# A nanobody against a DUF4248 protein

The starting design was a 124-residue nanobody modelled against a DUF4248 domain-containing protein from Bacteroides stercorirosoris. All structures and binding effects described here came from computation, and none was measured.

Target sequence: MLFHPFSMKKSELALLYFPESTPAVGTNRLMRWVHSCPPLMEELEAAGYHRSQKLLMSRQVSLIIRHLGDP

Starting design: QVQLQESGGGLEQAGDSLRLSCAASGLTVSDYGFGWFRQAPGKEREFVAYIARIFGLTYYTNSVKGRFTISRDNAKNTVYLQMNSLKPEDTAVYYCARKSKVGIVSDAEGYDYWGQGTQVTVSS

Structure prediction before any mutation:
């Protein structure tokens, strides 16, 4: 059984993908990728995701990594 | 110096199983995500499976889900594709590839190093 990722802030995950950016810039970059992937958006919404959300639940983090790759 | 070398392809009958290997050199497999793609004659390369570095998360194209399993063995520095319940439509050259940074895992443009491919042929 593989370990689940933990919940983390959207900005925290974004800085893992884009460590050179500010939290705001990194979050915008990550969300642009997320929105460019309709199957990911469908699964996130089914898992309760809202755009105003600051904290990502562990399943939402897993979905992002599964569709966009590792940070 | 980075190289990916696929092996294990061959001629199989429908319903058989086959395991493909992707041996890596010049990189450590545990540091990256990897994908398998395939290309049939006259068709575009299509995504098959992805394995993430973090937590070993996996993603599969619908046509192979439940039949194929992507995995890695860090001690052998190798990524695998276990292909069960093979069908004639699985006939293709199979390529492994290293995922670059963020990008849709089913898009081949998101991969920066590719193997040479191994042929899998499935007869009915």
């Amino acid at each position: 059984m593989l370990f689940h990722p933990f919940s983390m802030k959207k900005s925290e995950l974004a800085l893992l993908y884009f460590p050179e950016s500010t939290p705001a810039v990194g979050t915008n970059r990550l969300m642009r990728w997320v929105h460019s992937c309709p199957p990911l958006m469908e699964e996130l919404e089914a898992a309760g995701y809202h755009r105003s959300q600051k904290l990502l639940m562990s399943r939402q983090v897993s979905l992002i990594i599964r569709h966009l790759g590792d940070p | 110096q980075v190289q990916l070398q696929e092996s294990g392809g061959g001629l199989e009958q429908a319903g058989d199983s086959l395991r493909l290997s992707c041996a890596a050199s010049g990189l450590t497999v545990s540091d990256y995500g990897f994908g398998w793609f395939r290309q049939a004659p006259g068709k575009e390369r299509e995504f098959v499976a992805y394995i993430a570095r973090i937590f070993g998360l996996t993603y599969y194209t619908n046509s192979v889900k439940g039949r194929f399993t992507i995995s890695r063995d860090n001690a052998k520095n190798t990524v695998y594709l276990q292909m069960n319940s093979l069908k004639p439509e699985d006939t293709a050259v199979y390529y492994c590839a290293r995922k670059s940074k963020v990008g849709i895992v089913s898009d081949a443009e998101g991969y920066d190093y590719w193997g040479q491919g191994t042929q899998v042929t499935v007869s009915s």

Numbering is sequential along each chain and follows no antibody scheme.

The binder sat mainly on the target's last helix and C-terminal tail. In CDR2, Tyr50, Arg53 and Ile54 hydrogen-bonded to target Asp70, while Phe55 rested on target Phe3, His4 and Pro5. Binder Leu57, Thr58 and Tyr59 ran along the helix. In CDR3, Val102 lay in a hydrophobic patch formed by target Tyr17, Phe18, Trp33 and Leu68, and the backbones of Gly103 and Val105 paired with those of target Leu68 and His67, respectively. This design was the first template, meaning the best design so far, on which each mutant was built and against which it was judged.

## Around the target's C-terminal tail

The first mutant had aspartate in place of Tyr50, tyrosine in place of Phe55 and phenylalanine in place of Lys99. Basically, these mutations pushed predicted binding far downward. In the template, Tyr50 had covered target Gly69 and hydrogen-bonded to Asp70, Phe55 had met the target's N-terminal stretch, and Lys99 had grazed target Leu68 and Gly69. The mutant could not be placed reliably. Repulsion between the new aspartate and target Asp70 was plausible, but was not tested alone.

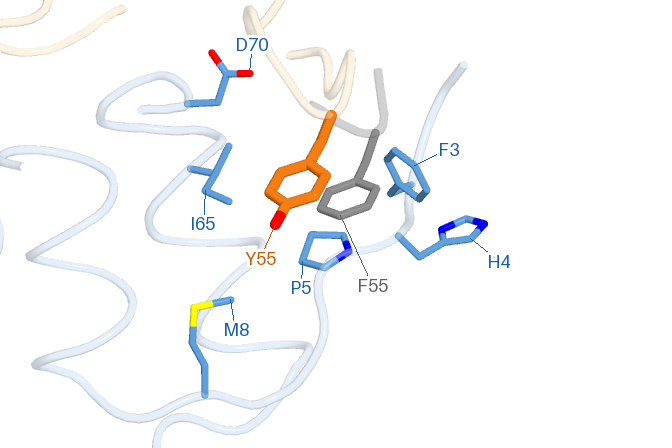
Tyrosine in place of Phe55 near target Phe3, His4 and Pro5, with the old side chain gray, the new one orange and target residues blue. The close-ups each come from a single predicted structure, whose polar contacts are dashed; the text follows the consensus of the predictions, so the two can differ.

Next came glycine in place of Ile54. By the model's reckoning, this variant was a much weaker binder than the template. The isoleucine had leaned on target Asp70 and Pro71 while its backbone bonded to Asp70, and no dependable pose emerged without it. Glycine offers no side chain for packing and probably loosened the loop as well.

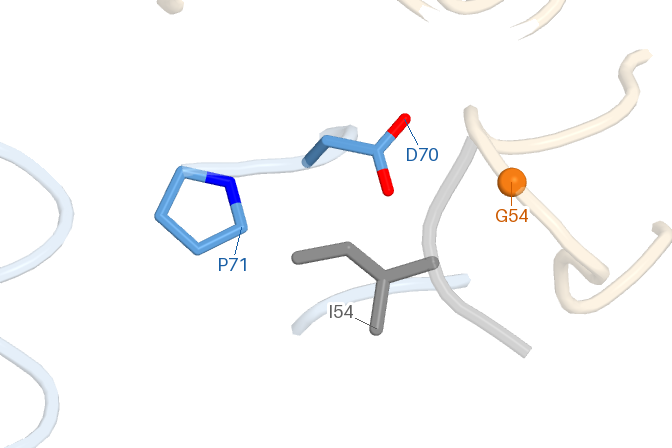
Glycine in place of Ile54, laid onto the template's pose beside target Asp70 and Pro71.

The variant with alanine in place of Tyr32 and arginine in place of both Tyr59 and Gly103 lost predicted affinity. Position 32 stayed at the margin. Where Tyr59 had rested on target His67, Arg59 added a hydrogen bond to it, contact with Arg66 and a salt bridge to Glu43. Arg103 reached target Trp33, but the glycine's backbone bond to target Leu68 disappeared, as did binder Val102's contact with that leucine. The new polar contacts may not have repaid the disturbance to CDR3.

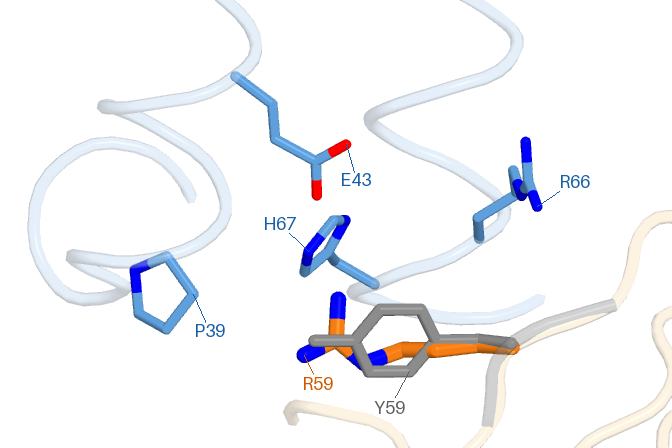
Arginine in place of Tyr59, with target Pro39, Glu43, Arg66 and His67.

Carrying leucine in place of Arg53, valine in place of Ile54 and arginine in place of Tyr59, the binder was impaired in modelled binding relative to the template. The backbone bonds to target Asp70 survived, but Leu53 lost the arginine's bond to target Pro71, and the shorter Val54 no longer packed against the tail. Arg59 bonded to target His67 and binder Lys99 to the backbone of target Leu68, while binder Val102 lost its aromatic partners. Again, added hydrogen bonds seemed not to offset losses elsewhere.

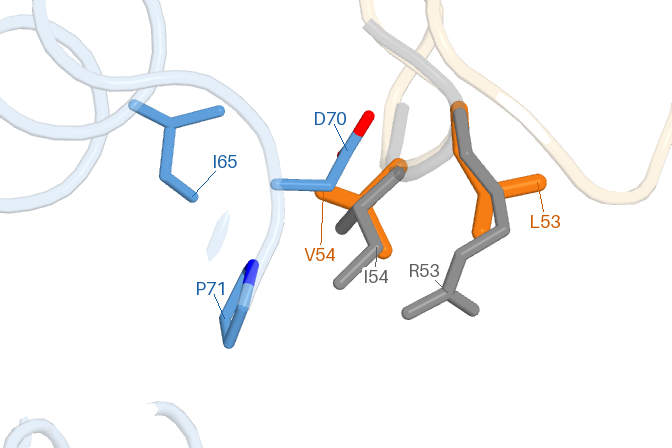
Valine in place of Ile54 and leucine in place of Arg53, with target Ile65, Asp70 and Pro71.

For the binder carrying lysine in place of Tyr32, the computed association with the target was about on par with the template. Both side chains only brushed target Asp70, so the positive charge found no salt bridge. Binder Ile104 picked up target Trp33, and binder Val102 let go of target Leu68. The mutation was not carried forward.

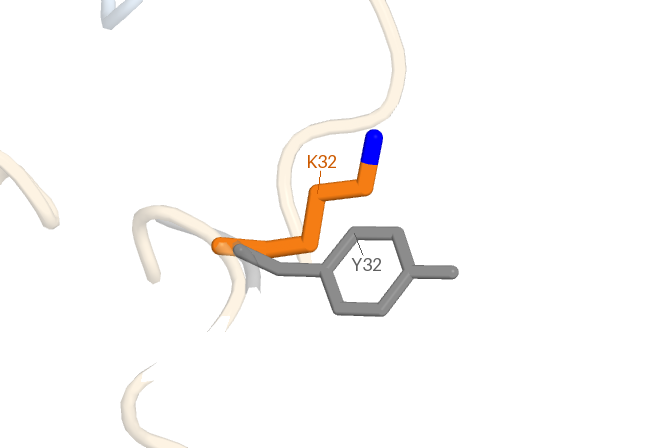
Lysine in place of Tyr32, with no target residue near enough to draw.

Note on proline in place of Ala52, glutamate in place of Arg53 and leucine in place of Ile54: predicted binding went sharply down. Ala52 had hardly met the target, but its neighbours had held target Asp70 and Pro71. No trustworthy pose remained. Proline could have distorted the loop, and glutamate could have been repelled by the acidic tail.

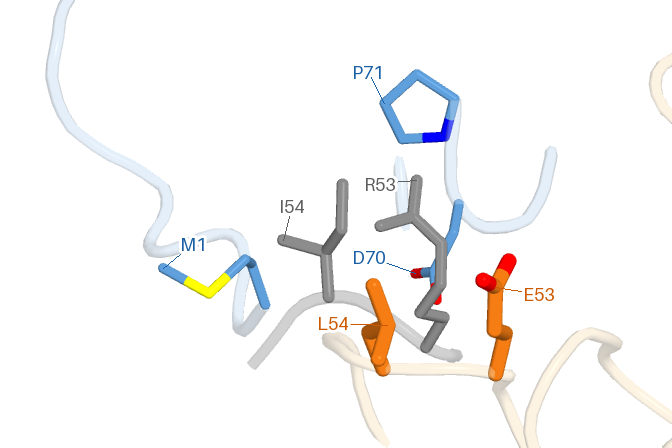
Leucine in place of Ile54 and glutamate in place of Arg53, with target Met1, Asp70 and Pro71.

## The last helix and the aromatic patch

The next mutant had aspartate in place of Leu57 and threonine in place of Val105. Basically, the pair drove computed binding steeply downward. Leu57 had lain across target Ser62, Ile65 and Arg66, and Val105 against target His67 and Leu68. The mutant's placement was uncertain. Burying a carboxylate against target Ile65 looked costlier than exchanging valine for the similarly shaped threonine, though this mutant could not separate the two.

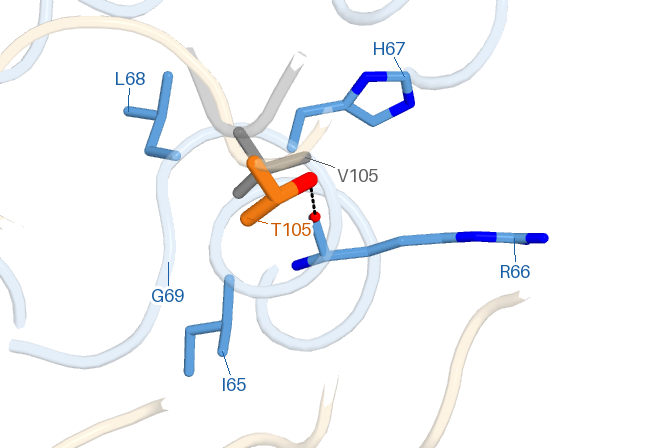
Threonine in place of Val105, beside target Ile65 through Gly69.

With arginine in place of Val102, the nanobody was, by the model's reckoning, a far weaker binder than the template. Valine had nestled among target Tyr17, Phe18, Trp33 and Leu68, whereas the mutant found no convincing fit. A long, charged side chain presumably could not occupy that patch without crowding it or giving up its surrounding water.

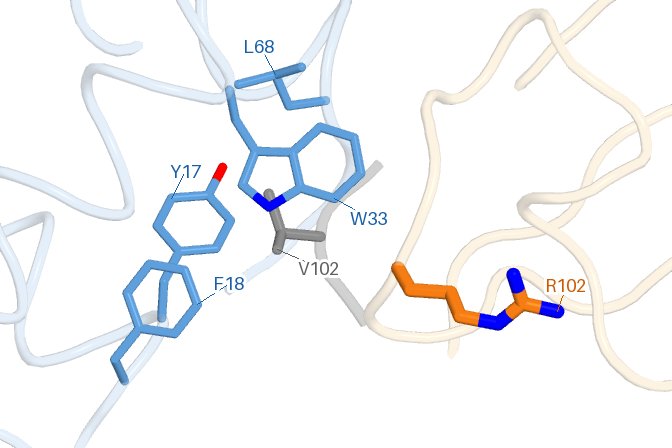
Arginine in place of Val102, laid onto the template's pose among target Tyr17, Phe18, Trp33 and Leu68.

The variant with asparagine in place of Ala52 lost affinity in the prediction. Alanine had only skimmed target Ile65 and Asp70, while asparagine pressed on Asp70 and hydrogen-bonded to it. Binder Tyr59 also gained contact with target Arg66. However, binder Tyr50 lost its bond to the Asp70 side chain, and binder Val102 lost target Leu68. The larger residue appeared to displace existing contacts in making its own.

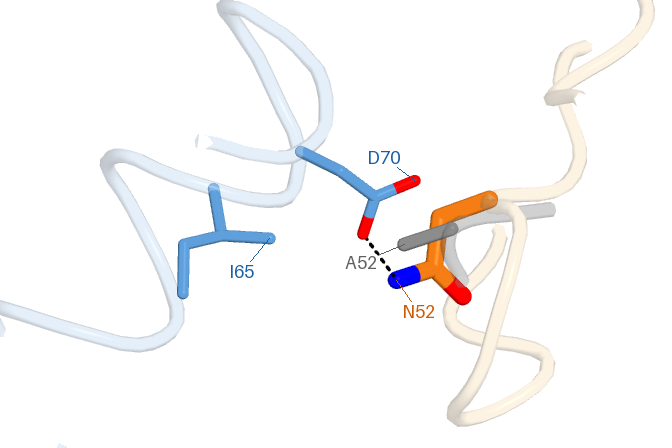
Asparagine in place of Ala52, with target Ile65 and Asp70.

Carrying methionine in place of Leu57 and leucine in place of Gly103, the binder was severely impaired in predicted binding compared with the template. Leu57 had packed along the helix, and Gly103 had bonded to the backbone of target Leu68. With no reliable pose, the cause stayed open: methionine may have been too flexible, or a side chain at 103 may have hindered the close approach of the backbones.

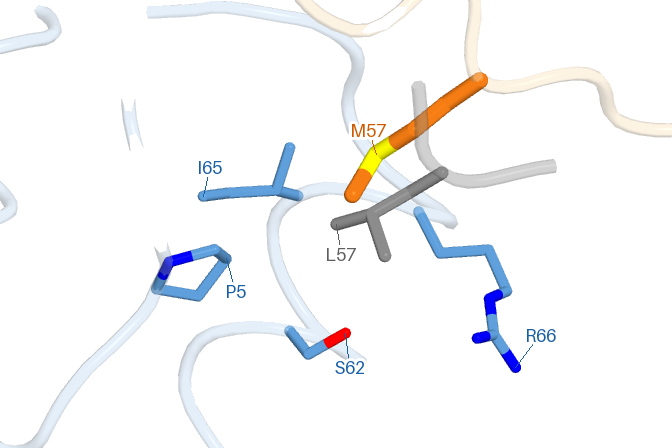
Methionine in place of Leu57, with target Pro5, Ser62, Ile65 and Arg66.

For the binder carrying isoleucine in place of Val102, the modelled association was favored over the template. Isoleucine touched the same target residues, Tyr17, Phe18, Trp33 and Leu68, while binder Phe55 lost contact with target His4. No new partner explained the gain, but the extra carbon probably filled the patch more fully while preserving valine's branching near the backbone. This mutant became the template.

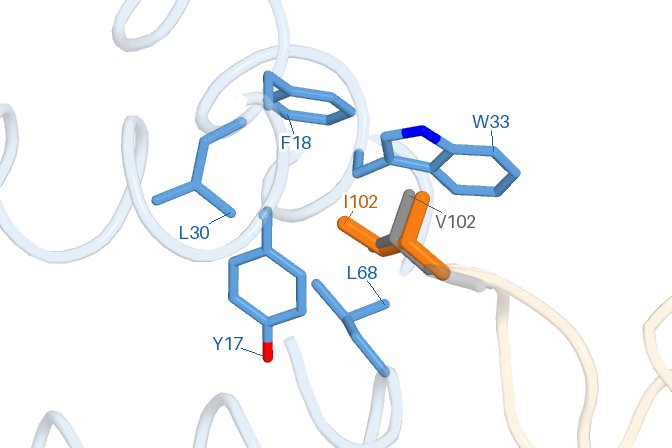
Isoleucine in place of Val102, among target Tyr17, Phe18, Leu30, Trp33 and Leu68.

Note on glutamine in place of Tyr50, tryptophan in place of Tyr59 and leucine in place of Ile102: computed binding fell a long way. In the template, these positions had engaged target Gly69 and Asp70, Arg66 and His67, and the aromatic patch, respectively. The mutant had no credible pose, and with so much of the interface altered, no single mutation could be blamed.

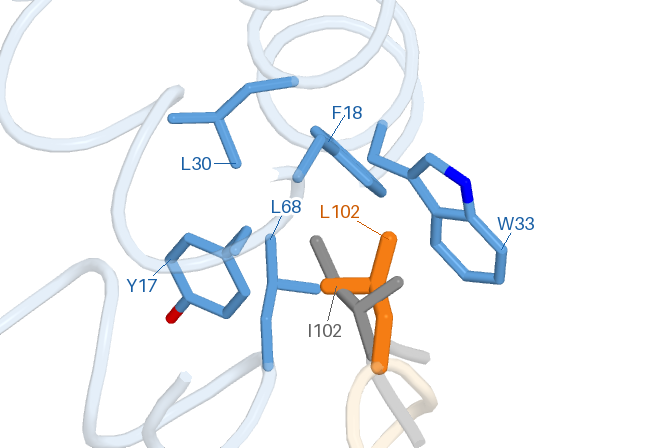
Leucine in place of Ile102, among target Tyr17, Phe18, Leu30, Trp33 and Leu68.

## CDR2 beside target Ile65

Another mutant had threonine in place of both Asp31 and Ile54, with isoleucine in place of Leu57. Basically, the set pushed predicted binding upward. Thr54 kept the backbone bond to target Asp70, added a side-chain hydrogen bond to it, and shifted its packing from the tail to target Phe3, Pro5 and Ile65. Threonine's hydroxyl and methyl groups seemed well matched to this partly acidic, partly hydrophobic spot.

Ile57 kept leucine's partners, and position 31 had no lasting contact before or after. Binder Tyr50 lost its bond to the backbone of target Asp70, and binder Lys65 drew near the like-charged target Arg66. Thr54 offered the clearest explanation but was not isolated. All three mutations entered the template.

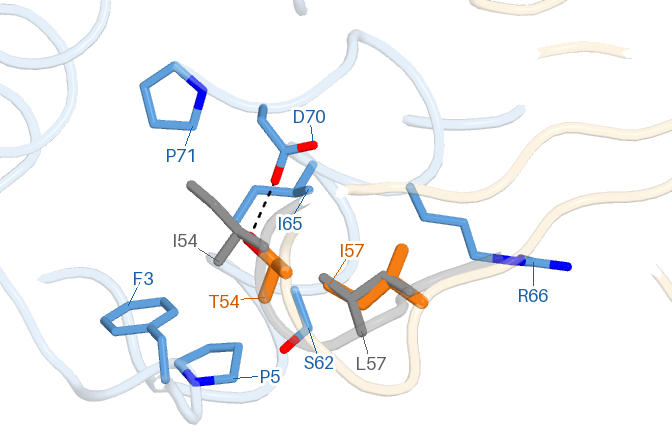
Threonine in place of Ile54 and isoleucine in place of Leu57, with target Phe3, Pro5, Ser62, Ile65, Arg66 and Asp70.

With isoleucine in place of both Thr54 and Gly103, the mutant was, by the model's reckoning, a much weaker binder than the template. It settled into no clear pose. The mutations removed the hydroxyl that had bonded to target Asp70 and added bulk where glycine had paired with target Leu68. Since earlier templates had accommodated Ile54, position 103 was the likelier source of trouble.

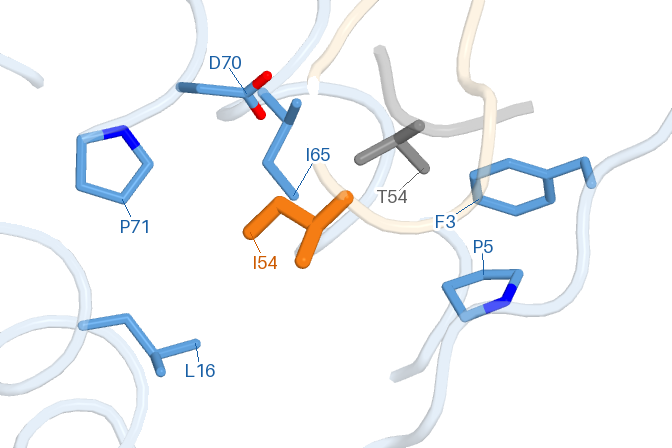
Isoleucine in place of Thr54, with target Phe3, Pro5, Ile65 and Asp70.

The variant with methionine in place of Ile57 and tryptophan in place of Tyr59 lost a great deal of predicted affinity. Trp59 kept tyrosine's contacts with target Arg66 and His67, but Met57 left target Ser62 and Arg66 and only grazed Ile65. Binder Thr58 lost its backbone bond to target Arg66, and binder Thr54 lost target Pro5. New contacts with target Leu2, His4 and Leu68 did not compensate. This suggested that a branched hydrophobic residue at 57 helped seat CDR2 on the helix.

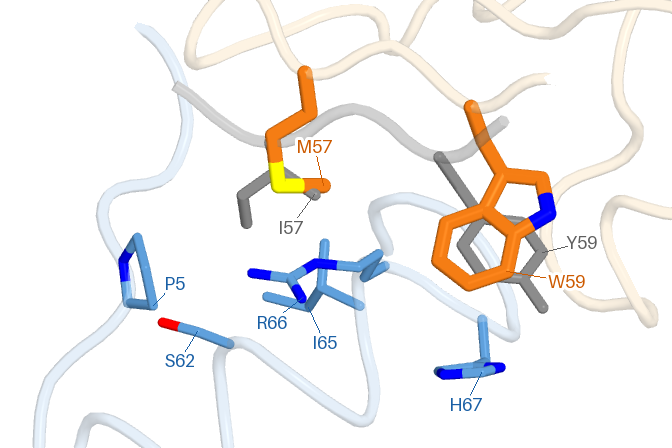
Tryptophan in place of Tyr59 and methionine in place of Ile57, with target Ser62, Ile65, Arg66 and His67.

## CDR3 beside target Cys37 and His67

Carrying isoleucine in place of both Thr54 and Gly103, plus serine in place of Ile104, the binder was greatly impaired in computed binding relative to the template. The original residues had engaged target Asp70, Leu68 and Cys37, respectively, and the new contacts could not be established. The small, polar serine did not rescue the isoleucine pair, and its own effect remained unknown.

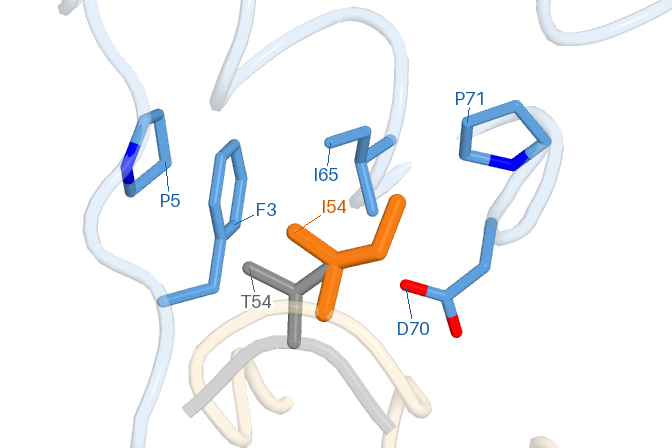
Isoleucine in place of Thr54, laid onto the template's pose near target Phe3, Pro5, Ile65 and Asp70.

For the binder carrying leucine in place of Ile104, the predicted association was disfavored relative to the template. Both isomers rested on target Cys37, and binder Tyr50 even regained its bond to the backbone of target Asp70. The contacts did not explain the loss.

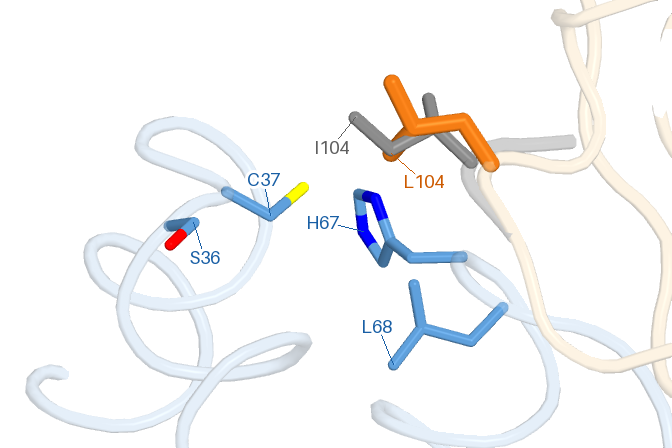
Leucine in place of Ile104, with target Ser36, Cys37, His67 and Leu68.

Note on threonine in place of Val105 and serine in place of Asp107: modelled binding went up. Thr105 kept valine's backbone bond and packing, added contact with target Arg66, and hydrogen-bonded through its side chain to the backbones of target Arg66 and His67. Its hydroxyl plausibly satisfied exposed carbonyls at the end of the helix. Position 107 made no stable contact in either form, although removing its charge may have mattered.

Binder Lys99 bonded to the backbone of target Leu68, binder Ile104 reached target Trp33, and binder Lys65 no longer sat close to target Arg66. Both mutations were kept. In hindsight, Asp57 looked more responsible for the earlier loss in the mutant that also carried Thr105.

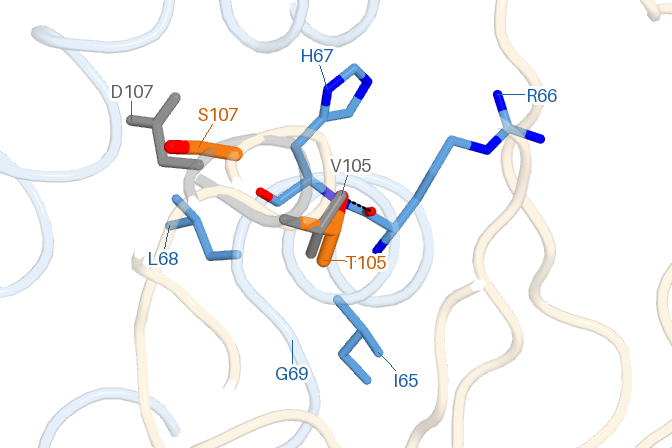
Threonine in place of Val105 and serine in place of Asp107, with target Ile65 through Gly69.

## The whole interface

That mutant was the best design overall, with a confidently modelled interface and far better predicted binding than the start. Its retained mutations were Thr31, Thr54, Ile57, Ile102, Thr105 and Ser107.

Final design: QVQLQESGGGLEQAGDSLRLSCAASGLTVSTYGFGWFRQAPGKEREFVAYIARTFGITYYTNSVKGRFTISRDNAKNTVYLQMNSLKPEDTAVYYCARKSKIGITSSAEGYDYWGQGTQVTVSS

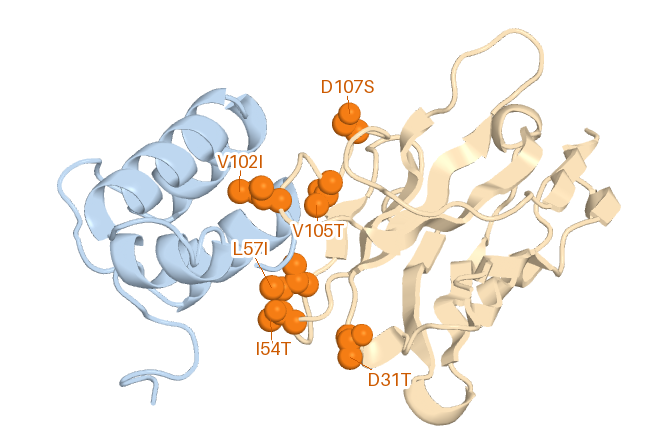
The final complex, with the target pale blue, the binder pale orange and side chains that differ from the start as orange spheres.

In CDR2, the predictions favored Arg53 and Thr54 holding target Asp70, a branched hydrophobic residue at 57 against target Ile65, and Thr58 and Tyr59 along target Arg66 and His67. In CDR3, they favored isoleucine at 102 in the aromatic patch, glycine at 103 for backbone pairing with target Leu68, isoleucine over leucine at 104, and a small hydroxyl-bearing residue at 105 by the end of the helix. Of the retained mutations, only Ile102 was tested alone.

The predictions argued against arginine at binder position 102, glycine at 54 and asparagine at 52. Less directly, the combined mutants argued against bulk at 103, aspartate or methionine at 57, and acidic residues facing target Asp70. Overall, they favored modest changes in side-chain shape, and new hydrogen bonds that left the hydrophobic packing and backbone pairing intact.